Mutational series of a nanobody designed against ribonuclease P protein

Target, the ribonuclease P protein component from Chloroflexota (possibly a single domain of it): MIVMRRQNDFRRVRHSGRSWVHPLAVLQIIKNSRSYSRIGFVASRHVGNAVKRNRVKRLMREAFHHHESNILDGWDLLLIARPTLGNCNVDDVISAVYYLLSQSALLINSGTENSR

Starting nanobody (VHH, 123 residues): QVQLQESGGGLVQAGGSLRLSCTTSGRTDSIKAMSWFRQAPGEEREFVGAIWLDGDMTFYADSVKGRFTISRDNAKNTFYLQMNSLKTEDTAVYYCAATKNFTPFRVRKMNYWGQGTQVTVSS

This is the structural model for those sequences.
Amino acid sequence: MIVMRRQNDFRRVRHSGRSWVHPLAVLQIIKNSRSYSRIGFVASRHVGNAVKRNRVKRLMREAFHHHESNILDGWDLLLIARPTLGNCNVDDVISAVYYLLSQSALLINSGTENSR
Amino acid sequence: QVQLQESGGGLVQAGGSLRLSCTTSGRTDSIKAMSWFRQAPGEEREFVGAIWLDGDMTFYADSVKGRFTISRDNAKNTFYLQMNSLKTEDTAVYYCAATKNFTPFRVRKMNYWGQGTQVTVSS
């Protein structure tokens, strides 16, 4: 999976994509024309200063990496932190990402994070 | 301490409807979500659905999407499971549960449980 870094890609997903909401984050997705999926991470100024925003992006990237091999190909994904995410541990963010991927029907195997 | 009490279980024919209630009491200020789980004889407890207390967003297992609806009434400290288009495979003991964390779909992440209420769907 490839990280999106271009602002035009972020704007396209935000403008035209579908959204799912969790107390910690928002997931926006749109179908792409590639054989692989791409992911972008967003922490706005509502999250805090640059230090806090960078920490929140690291948390999201770390949590997303936990699920990366279980995500369908051909999608552009944007994971947007809500302010409360910065106060959470990585396990909370891992669970939030699972929830968002499950709700958006992007999991290859939806049973992988089930309650065991 | 949070206490949960389910009510509204019973016998219903396939295709029918039933509404379960879960009344909460005690110190609920740290609760993030309320969930419904169910357990058929010889099966593990399985997730049915949940509601986030911040914003009232709902989340459902695939097996019940479109048939079951969760809602709440804050004035009565009660949340509900409306079950429509019931099938015989919905027969189970239904449990209300509450969690202080952000993982309302996992049994091990629940902090408080109700006693359970039996739902039986006959053909």
């Amino acid at each position: 999976m490839i990280v999106m870094r271009r602002q035009n890609d972020f704007r396209r997903v935000r403008h035209s994509g579908r959204s799912w909401v969790h107390p910690l984050a928002v997931l926006q997705i749109i179908k792409n024309s590639r054989s692989y999926s791409r992911i972008g991470f967003v922490a706005s100024r509502h999250v805090g200063n640059a230090v806090k925003r960078n920490r929140v992006k690291r948390l999201m990237r770390e949590a997303f990496h936990h699920h990366e091999s279980n995500i369908l190909d051909g999608w552009d994904l944007l994971l947007i932190a809500r302010p409360t995410l910065g106060n959470c541990n990585v396990d909370d963010v891992i669970s939030a990402v699972y929830y968002l991927l499950s709700q958006s029907a992007l999991l290859i195997n939806s049973g992988t994070e089930n309650s065991r | 301490q949070v206490q949960l009490q389910e009510s509204g279980g019973g016998l219903v024919q396939a295709g029918g409807s039933l509404r379960l209630s879960c009344t909460t009491s005690g110190r609920t200020d740290s609760i993030k979500a309320m969930s419904w789980f169910r357990q058929a004889p010889g099966e593990e407890r399985e997730f049915v659905g949940a509601i986030w207390l911040d914003g009232d967003m709902t989340f459902y297992a695939d097996s019940v999407k479109g048939r079951f609806t969760i809602s709440r009434d804050n004035a009565k400290n009660t949340f509900y499971l409306q079950m429509n288009s019931l099938k015989t495979e919905d027969t189970a003991v239904y449990y209300c549960a509450a969690t202080k964390n952000f993982t309302p779909f996992r049994v091990r992440k629940m902090n408080y449980w109700g006693q359970g209420t039996q739902v039986t769907v006959s053909s």

The modelled site on the target comprised strand residues V21 and H22, the adjoining loop residues P23 and L24, and helical residues T84, D91, D92, S95, Y98, Y99, S102 and Q103. It also included loop residues R82 and C88, and S110 and E113 to R116 in the C-terminal tail. All structures and binding outcomes were computed, and none was measured. Residues are numbered sequentially along each chain, without an antibody numbering scheme. Every mutation was made in the binder, and each trial was compared with its parent, the best design up to that point.

Trial 1. For the binder carrying F102L+R108Y, both in CDR3, the predicted association with the target was disfavored relative to the parent. The pair removed an aromatic ring at one position and replaced a positive charge with a ring at the other. Neither design could be placed reliably on the target, so the decline could not be traced to a contact or to either mutation.

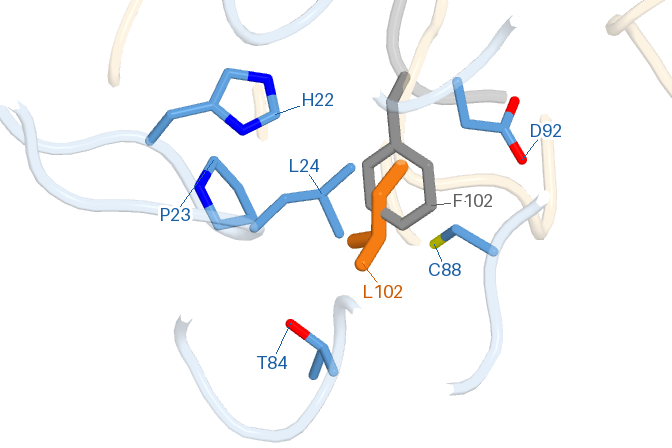
Close-up of F102L, with the old side chain in gray, the new one in orange, and target residues H22, P23, L24, T84, C88 and D92 in blue. The close-ups each come from a single predicted structure, whose polar contacts are dashed; the description keeps to bonds found in a majority of the models.

Trial 2. Once T103A was made in CDR3, the modelled interaction was undermined. Alanine lacks the hydroxyl and the branching of threonine, suggesting that one or both were useful here, although the binding geometry was uncertain before and after.

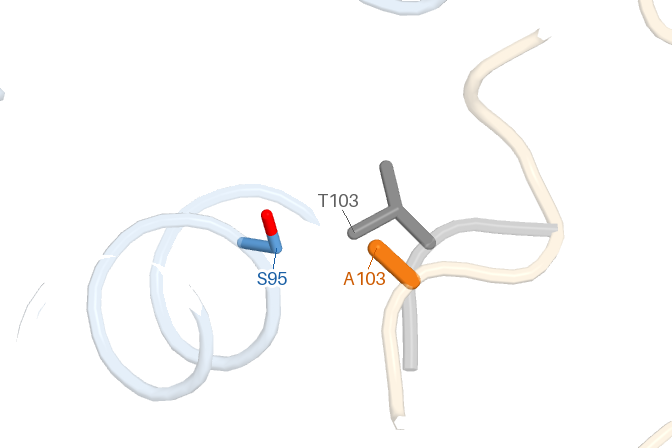
T103A beside target residue S95.

Trial 3. For predicted binding, W52L+M57H in CDR2 was harmful. A large indole became a smaller aliphatic group, and a flexible nonpolar chain became a polar ring. Their effects could not be separated, and neither model offered dependable contacts.

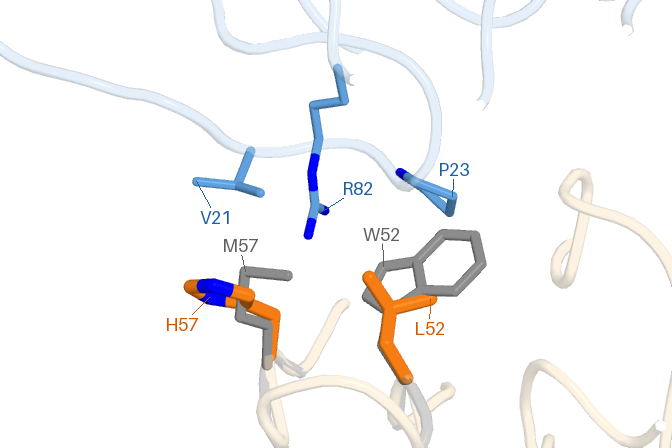
W52L+M57H with target residues V21, P23 and R82, the old binder laid onto the new pose.

Trial 4. With F59N in CDR2, the binder was expected to bind less readily. Exchanging a phenyl ring for a small amide may have removed useful nonpolar surface, but the placement of both designs remained uncertain.

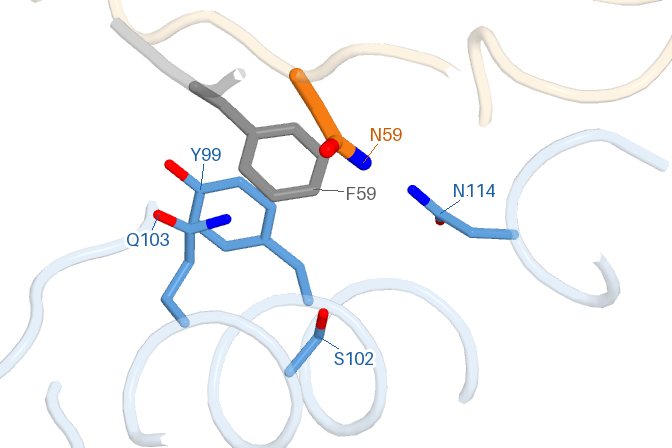
F59N with target residues Y99, S102, Q103 and N114.

Trial 5. For the binder carrying F59Y, the computed association was disfavored relative to the parent. Again there were no reliable contacts to compare. Tyrosine kept the ring and added only a hydroxyl, so aromatic character alone appeared insufficient at this position.

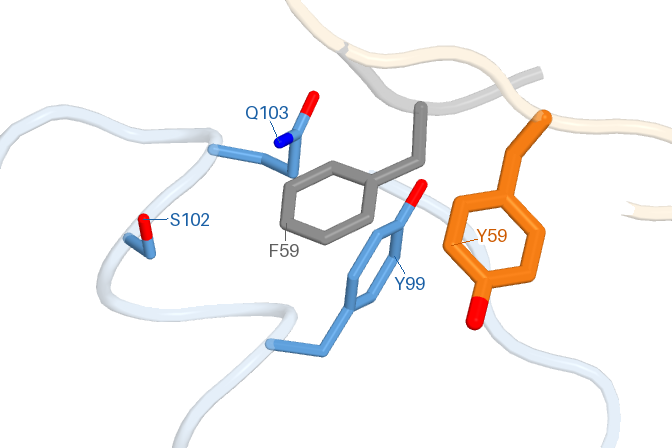
F59Y with target residues Y99, S102 and Q103.

Trial 6. Once N101G was made in CDR3, the predicted interaction was strengthened. Unlike the parent, the variant adopted a well-defined position on the target, yet G101 itself made no consistent contact. Glycine permits backbone angles that other residues disfavor, and it may have let the neighboring loop residues settle against the site. N101G was carried forward.

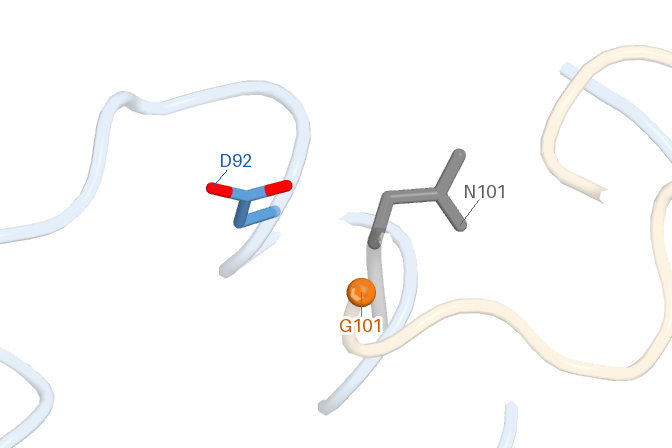
N101G near target residue D92.

Trial 7. For modelled binding, W52L+F102E was severely harmful. In the parent, W52 lay against target H22, P23 and Y99 and hydrogen-bonded to Y99. Binder F102 rested on target H22, P23, L24 and C88, with a backbone hydrogen bond to H22. The variant could no longer be placed with confidence. Shrinking one aromatic side chain and putting a carboxylate in place of the other probably suited this largely nonpolar patch poorly, though the share of each was unknown.

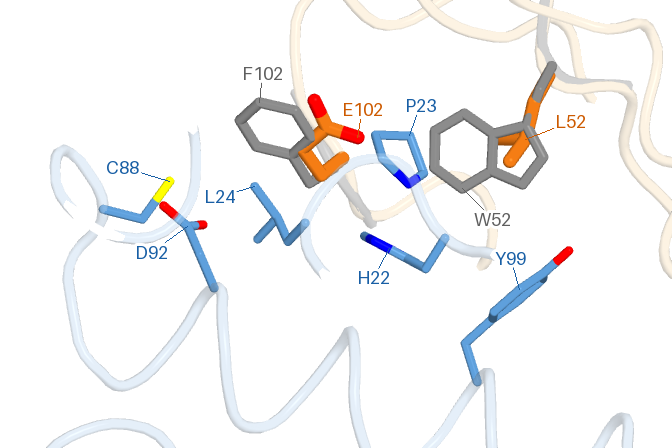
W52L+F102E laid onto the earlier design's pose, with target residues H22, P23, L24, C88, D92 and Y99.

Trial 8. With F105Q in CDR3, the binder was predicted to bind less readily. F105 had been packed against target S95 and Y98 on the helix and N114 in the tail, whereas the variant had no dependable binding mode. The flexible amide presumably gave up the ring's packing without supplying a compensating interaction.

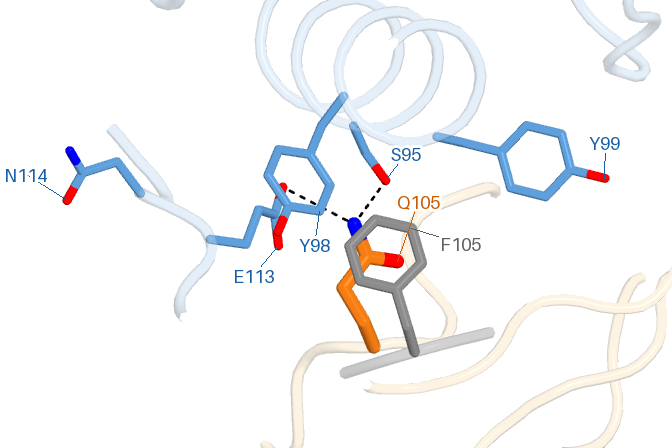
F105Q with target residues S95, Y98, Y99, E113 and N114.

Trial 9. For the binder carrying F105W, the predicted association was favored over the parent. The indole kept the contacts with target S95 and Y98 and exchanged N114 for Y99, so broader coverage of the helix may have helped. Elsewhere, binder D54 gained a salt bridge to target R82 and binder F102 reached target D92, while binder D62 lost a hydrogen bond to target S110. F105W was carried forward.

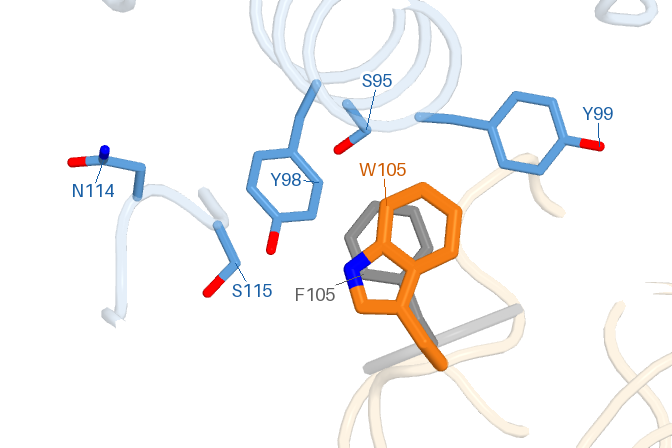
F105W with target residues S95, Y98, Y99, N114 and S115.

Trial 10. Once W52Y+D54K was made in CDR2, the computed interaction was greatly undermined. The variant had no reliable placement. Lysine put a positive charge where D54 had paired with target R82, and tyrosine replaced the indole that had spanned target H22, P23 and Y99. Charge repulsion and poorer packing were both plausible causes, and the trial did not distinguish them.

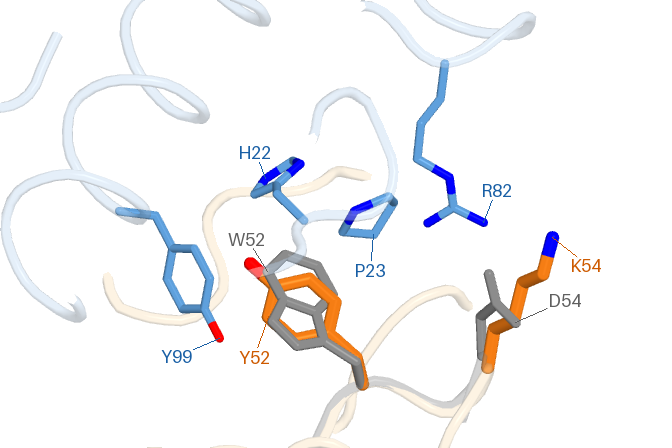
W52Y+D54K laid onto the earlier design's pose, with target residues H22, P23, R82 and Y99.

Trial 11. For predicted binding, M57I+F102Y was beneficial. In CDR2, M57 had rested on target V21, whereas I57 only grazed V21 and Y99. In CDR3, Y102 kept the packing against target H22, P23, L24, C88 and D92 and added a backbone hydrogen bond to H22. Binder R106 lost contact with target S115. Tyrosine may suit a nonpolar patch with a polar rim, but neither mutation was tested alone. Both were carried forward.

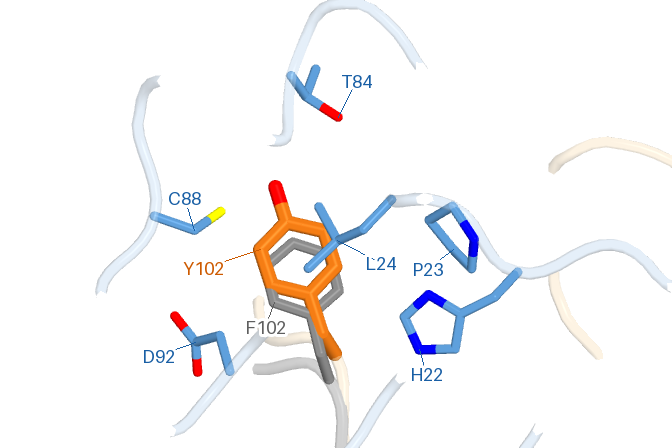
F102Y with target residues H22, P23, L24, T84, C88 and D92.

Trial 12. With W52F, the binder was expected to bind far less readily. W52 had contacted target H22, P23 and Y99 and hydrogen-bonded to Y99, and without it the binding mode became uncertain. This single mutation isolated the importance of the tryptophan. A phenyl ring is probably too small to span the same surface, and it also lacks the indole NH.

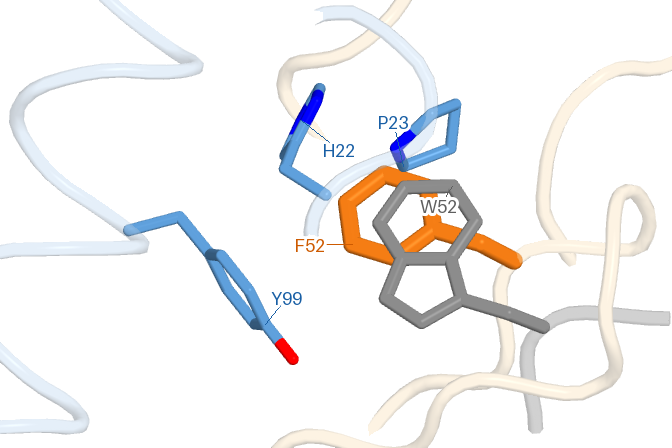
W52F with target residues H22, P23 and Y99.

Trial 13. For the binder carrying F59I, the modelled association was strongly disfavored relative to the parent. F59 had lain against target Y99, and the variant could not be positioned reliably. Together with the asparagine and tyrosine variants, this suggested a need for a flat, wholly nonpolar ring, which a branched aliphatic chain could not imitate.

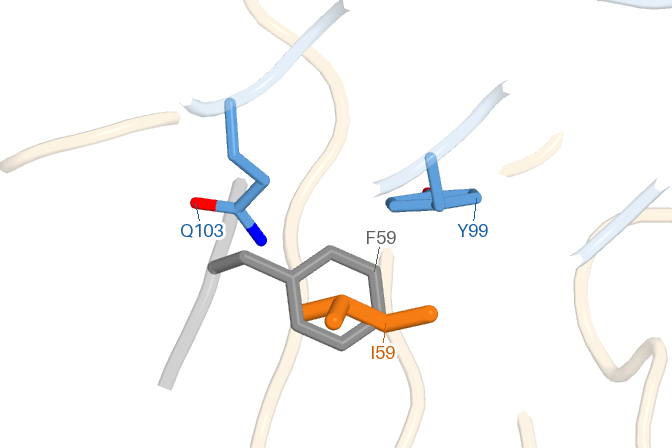
F59I with target residues Y99 and Q103.

Trial 14. Once P104V was made in CDR3, the predicted interaction was strengthened. Neither residue made a persistent target contact, but the interface shifted elsewhere. Binder I57 now packed against target H22, P23 and Y99. The hydrogen bonds from binder W52 to target Y99 and from binder Y102 to target H22 were lost, as was the contact of binder W105 with Y99. Releasing the backbone constraint of proline may have allowed a better overall fit. P104V was carried forward.

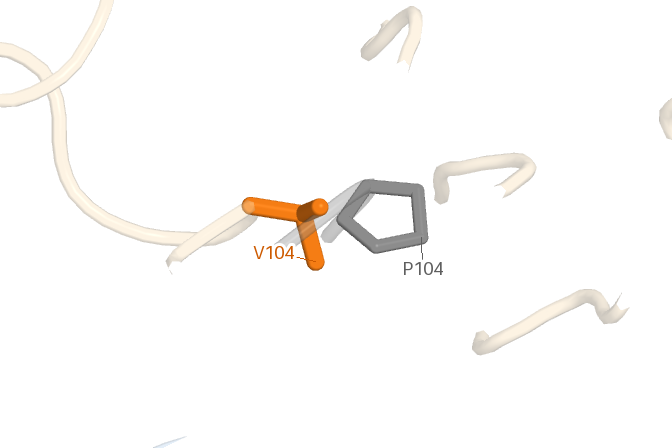
P104V, with no target residue close enough to be drawn.

Trial 15. For computed binding, R108Q in CDR3 was essentially inconsequential. R108 had lain against target R116, whereas glutamine made no lasting contact. Packing between these like-charged side chains was probably worth little on balance. The parent was retained.

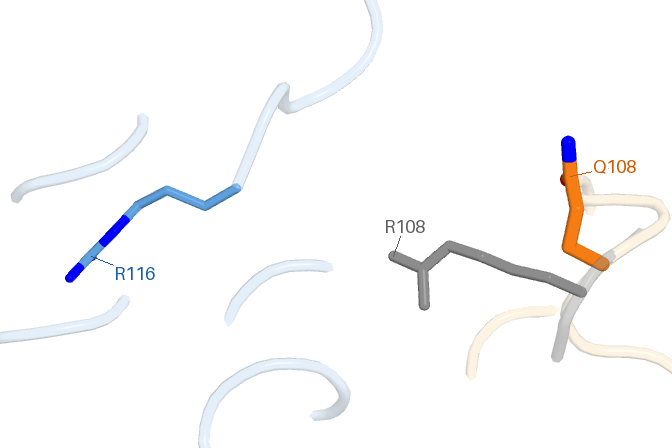
R108Q beside target residue R116.

Trial 16. With W105T+V107Q in CDR3, the binder was predicted to bind more readily. W105 had covered target S95 and Y98, whereas T105 packed against and hydrogen-bonded to E113 in the target's tail. Q107 kept the backbone-to-backbone hydrogen bond that V107 had made with target S115. Binder Y102 lost its packing on target H22, and binder T103 its hydrogen bond to target S95. A polar attachment to the tail may have outweighed the lost helix contacts, although neither mutation could be credited alone. Both were carried forward.

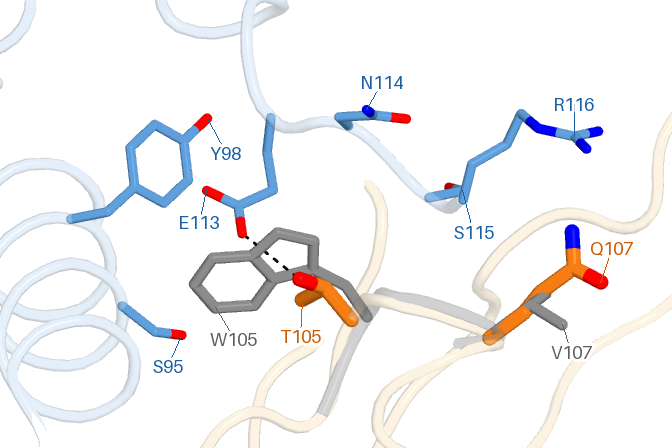
W105T+V107Q with target residues S95, Y98, E113, N114, S115 and R116.

Trial 17. For the binder carrying W52F+T103A, the predicted association was disfavored relative to the parent. F52 still met target H22 and P23 but no longer reached Y99. T103 had made backbone and side-chain hydrogen bonds to target D92 and packed against S95, whereas A103 only brushed D91, D92 and S95. Binder F47 lost its backbone hydrogen bond to target S115, while binder Y102 and Q107 gained contacts with target H22 and R116, respectively. Each mutation had been unfavorable alone in an earlier parent, so both probably contributed.

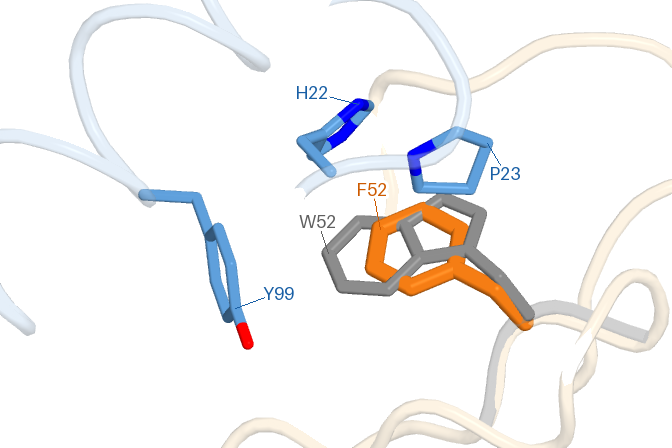
Close-up of W52F against target residues H22, P23 and Y99.

The best design was that of trial 16, which was predicted to bind far better than the start and differed from it by M57I+N101G+F102Y+P104V+F105T+V107Q.

Final sequence: QVQLQESGGGLVQAGGSLRLSCTTSGRTDSIKAMSWFRQAPGEEREFVGAIWLDGDITFYADSVKGRFTISRDNAKNTFYLQMNSLKTEDTAVYYCAATKGYTVTRQRKMNYWGQGTQVTVSS

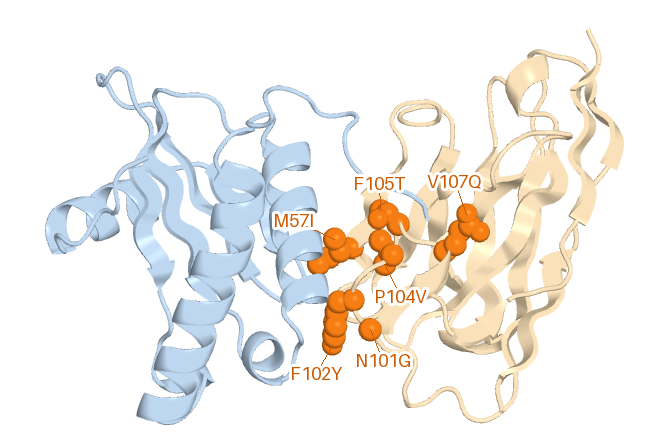
The whole final complex, with the target in pale blue, the binder in pale orange, and the side chains that differ from the start as orange spheres.

Overall, the predictions favored a nonpolar and aromatic core flanked by polar attachments. In CDR2, they favored tryptophan at 52 across target H22, P23 and Y99, and phenylalanine at 59 against target Y98 and Y99. Beside these, binder I57 covered target V21 to P23 and Y99, and binder T58 made a backbone hydrogen bond to Y99. In CDR3, they favored an aromatic residue at 102, finally tyrosine, over target P23, L24, T84, C88 and D92, and threonine at 103 to hydrogen-bond with D92. Glycine at 101 and valine at 104 were favored without steady contacts of their own, probably through loop shape.

At the edges of the site, binder position 105 accepted either a large ring on the helix or, together with Q107, a threonine directed at target E113. The target's tail was also held by backbone hydrogen bonds from binder F47 and Q107 to S115, by packing from binder R106, and by a salt bridge from framework E44 to R116. Binder K109 paired with target D91. Neither of these salt bridges was tested by mutation, and the contact from binder R108 appeared dispensable. The predictions argued against a smaller side chain at 52, against asparagine, tyrosine or isoleucine at 59, and against alanine at 103 or glutamine at 105. On the weaker evidence of paired mutations, they also disfavored lysine at 54, histidine at 57, and leucine or glutamate at 102.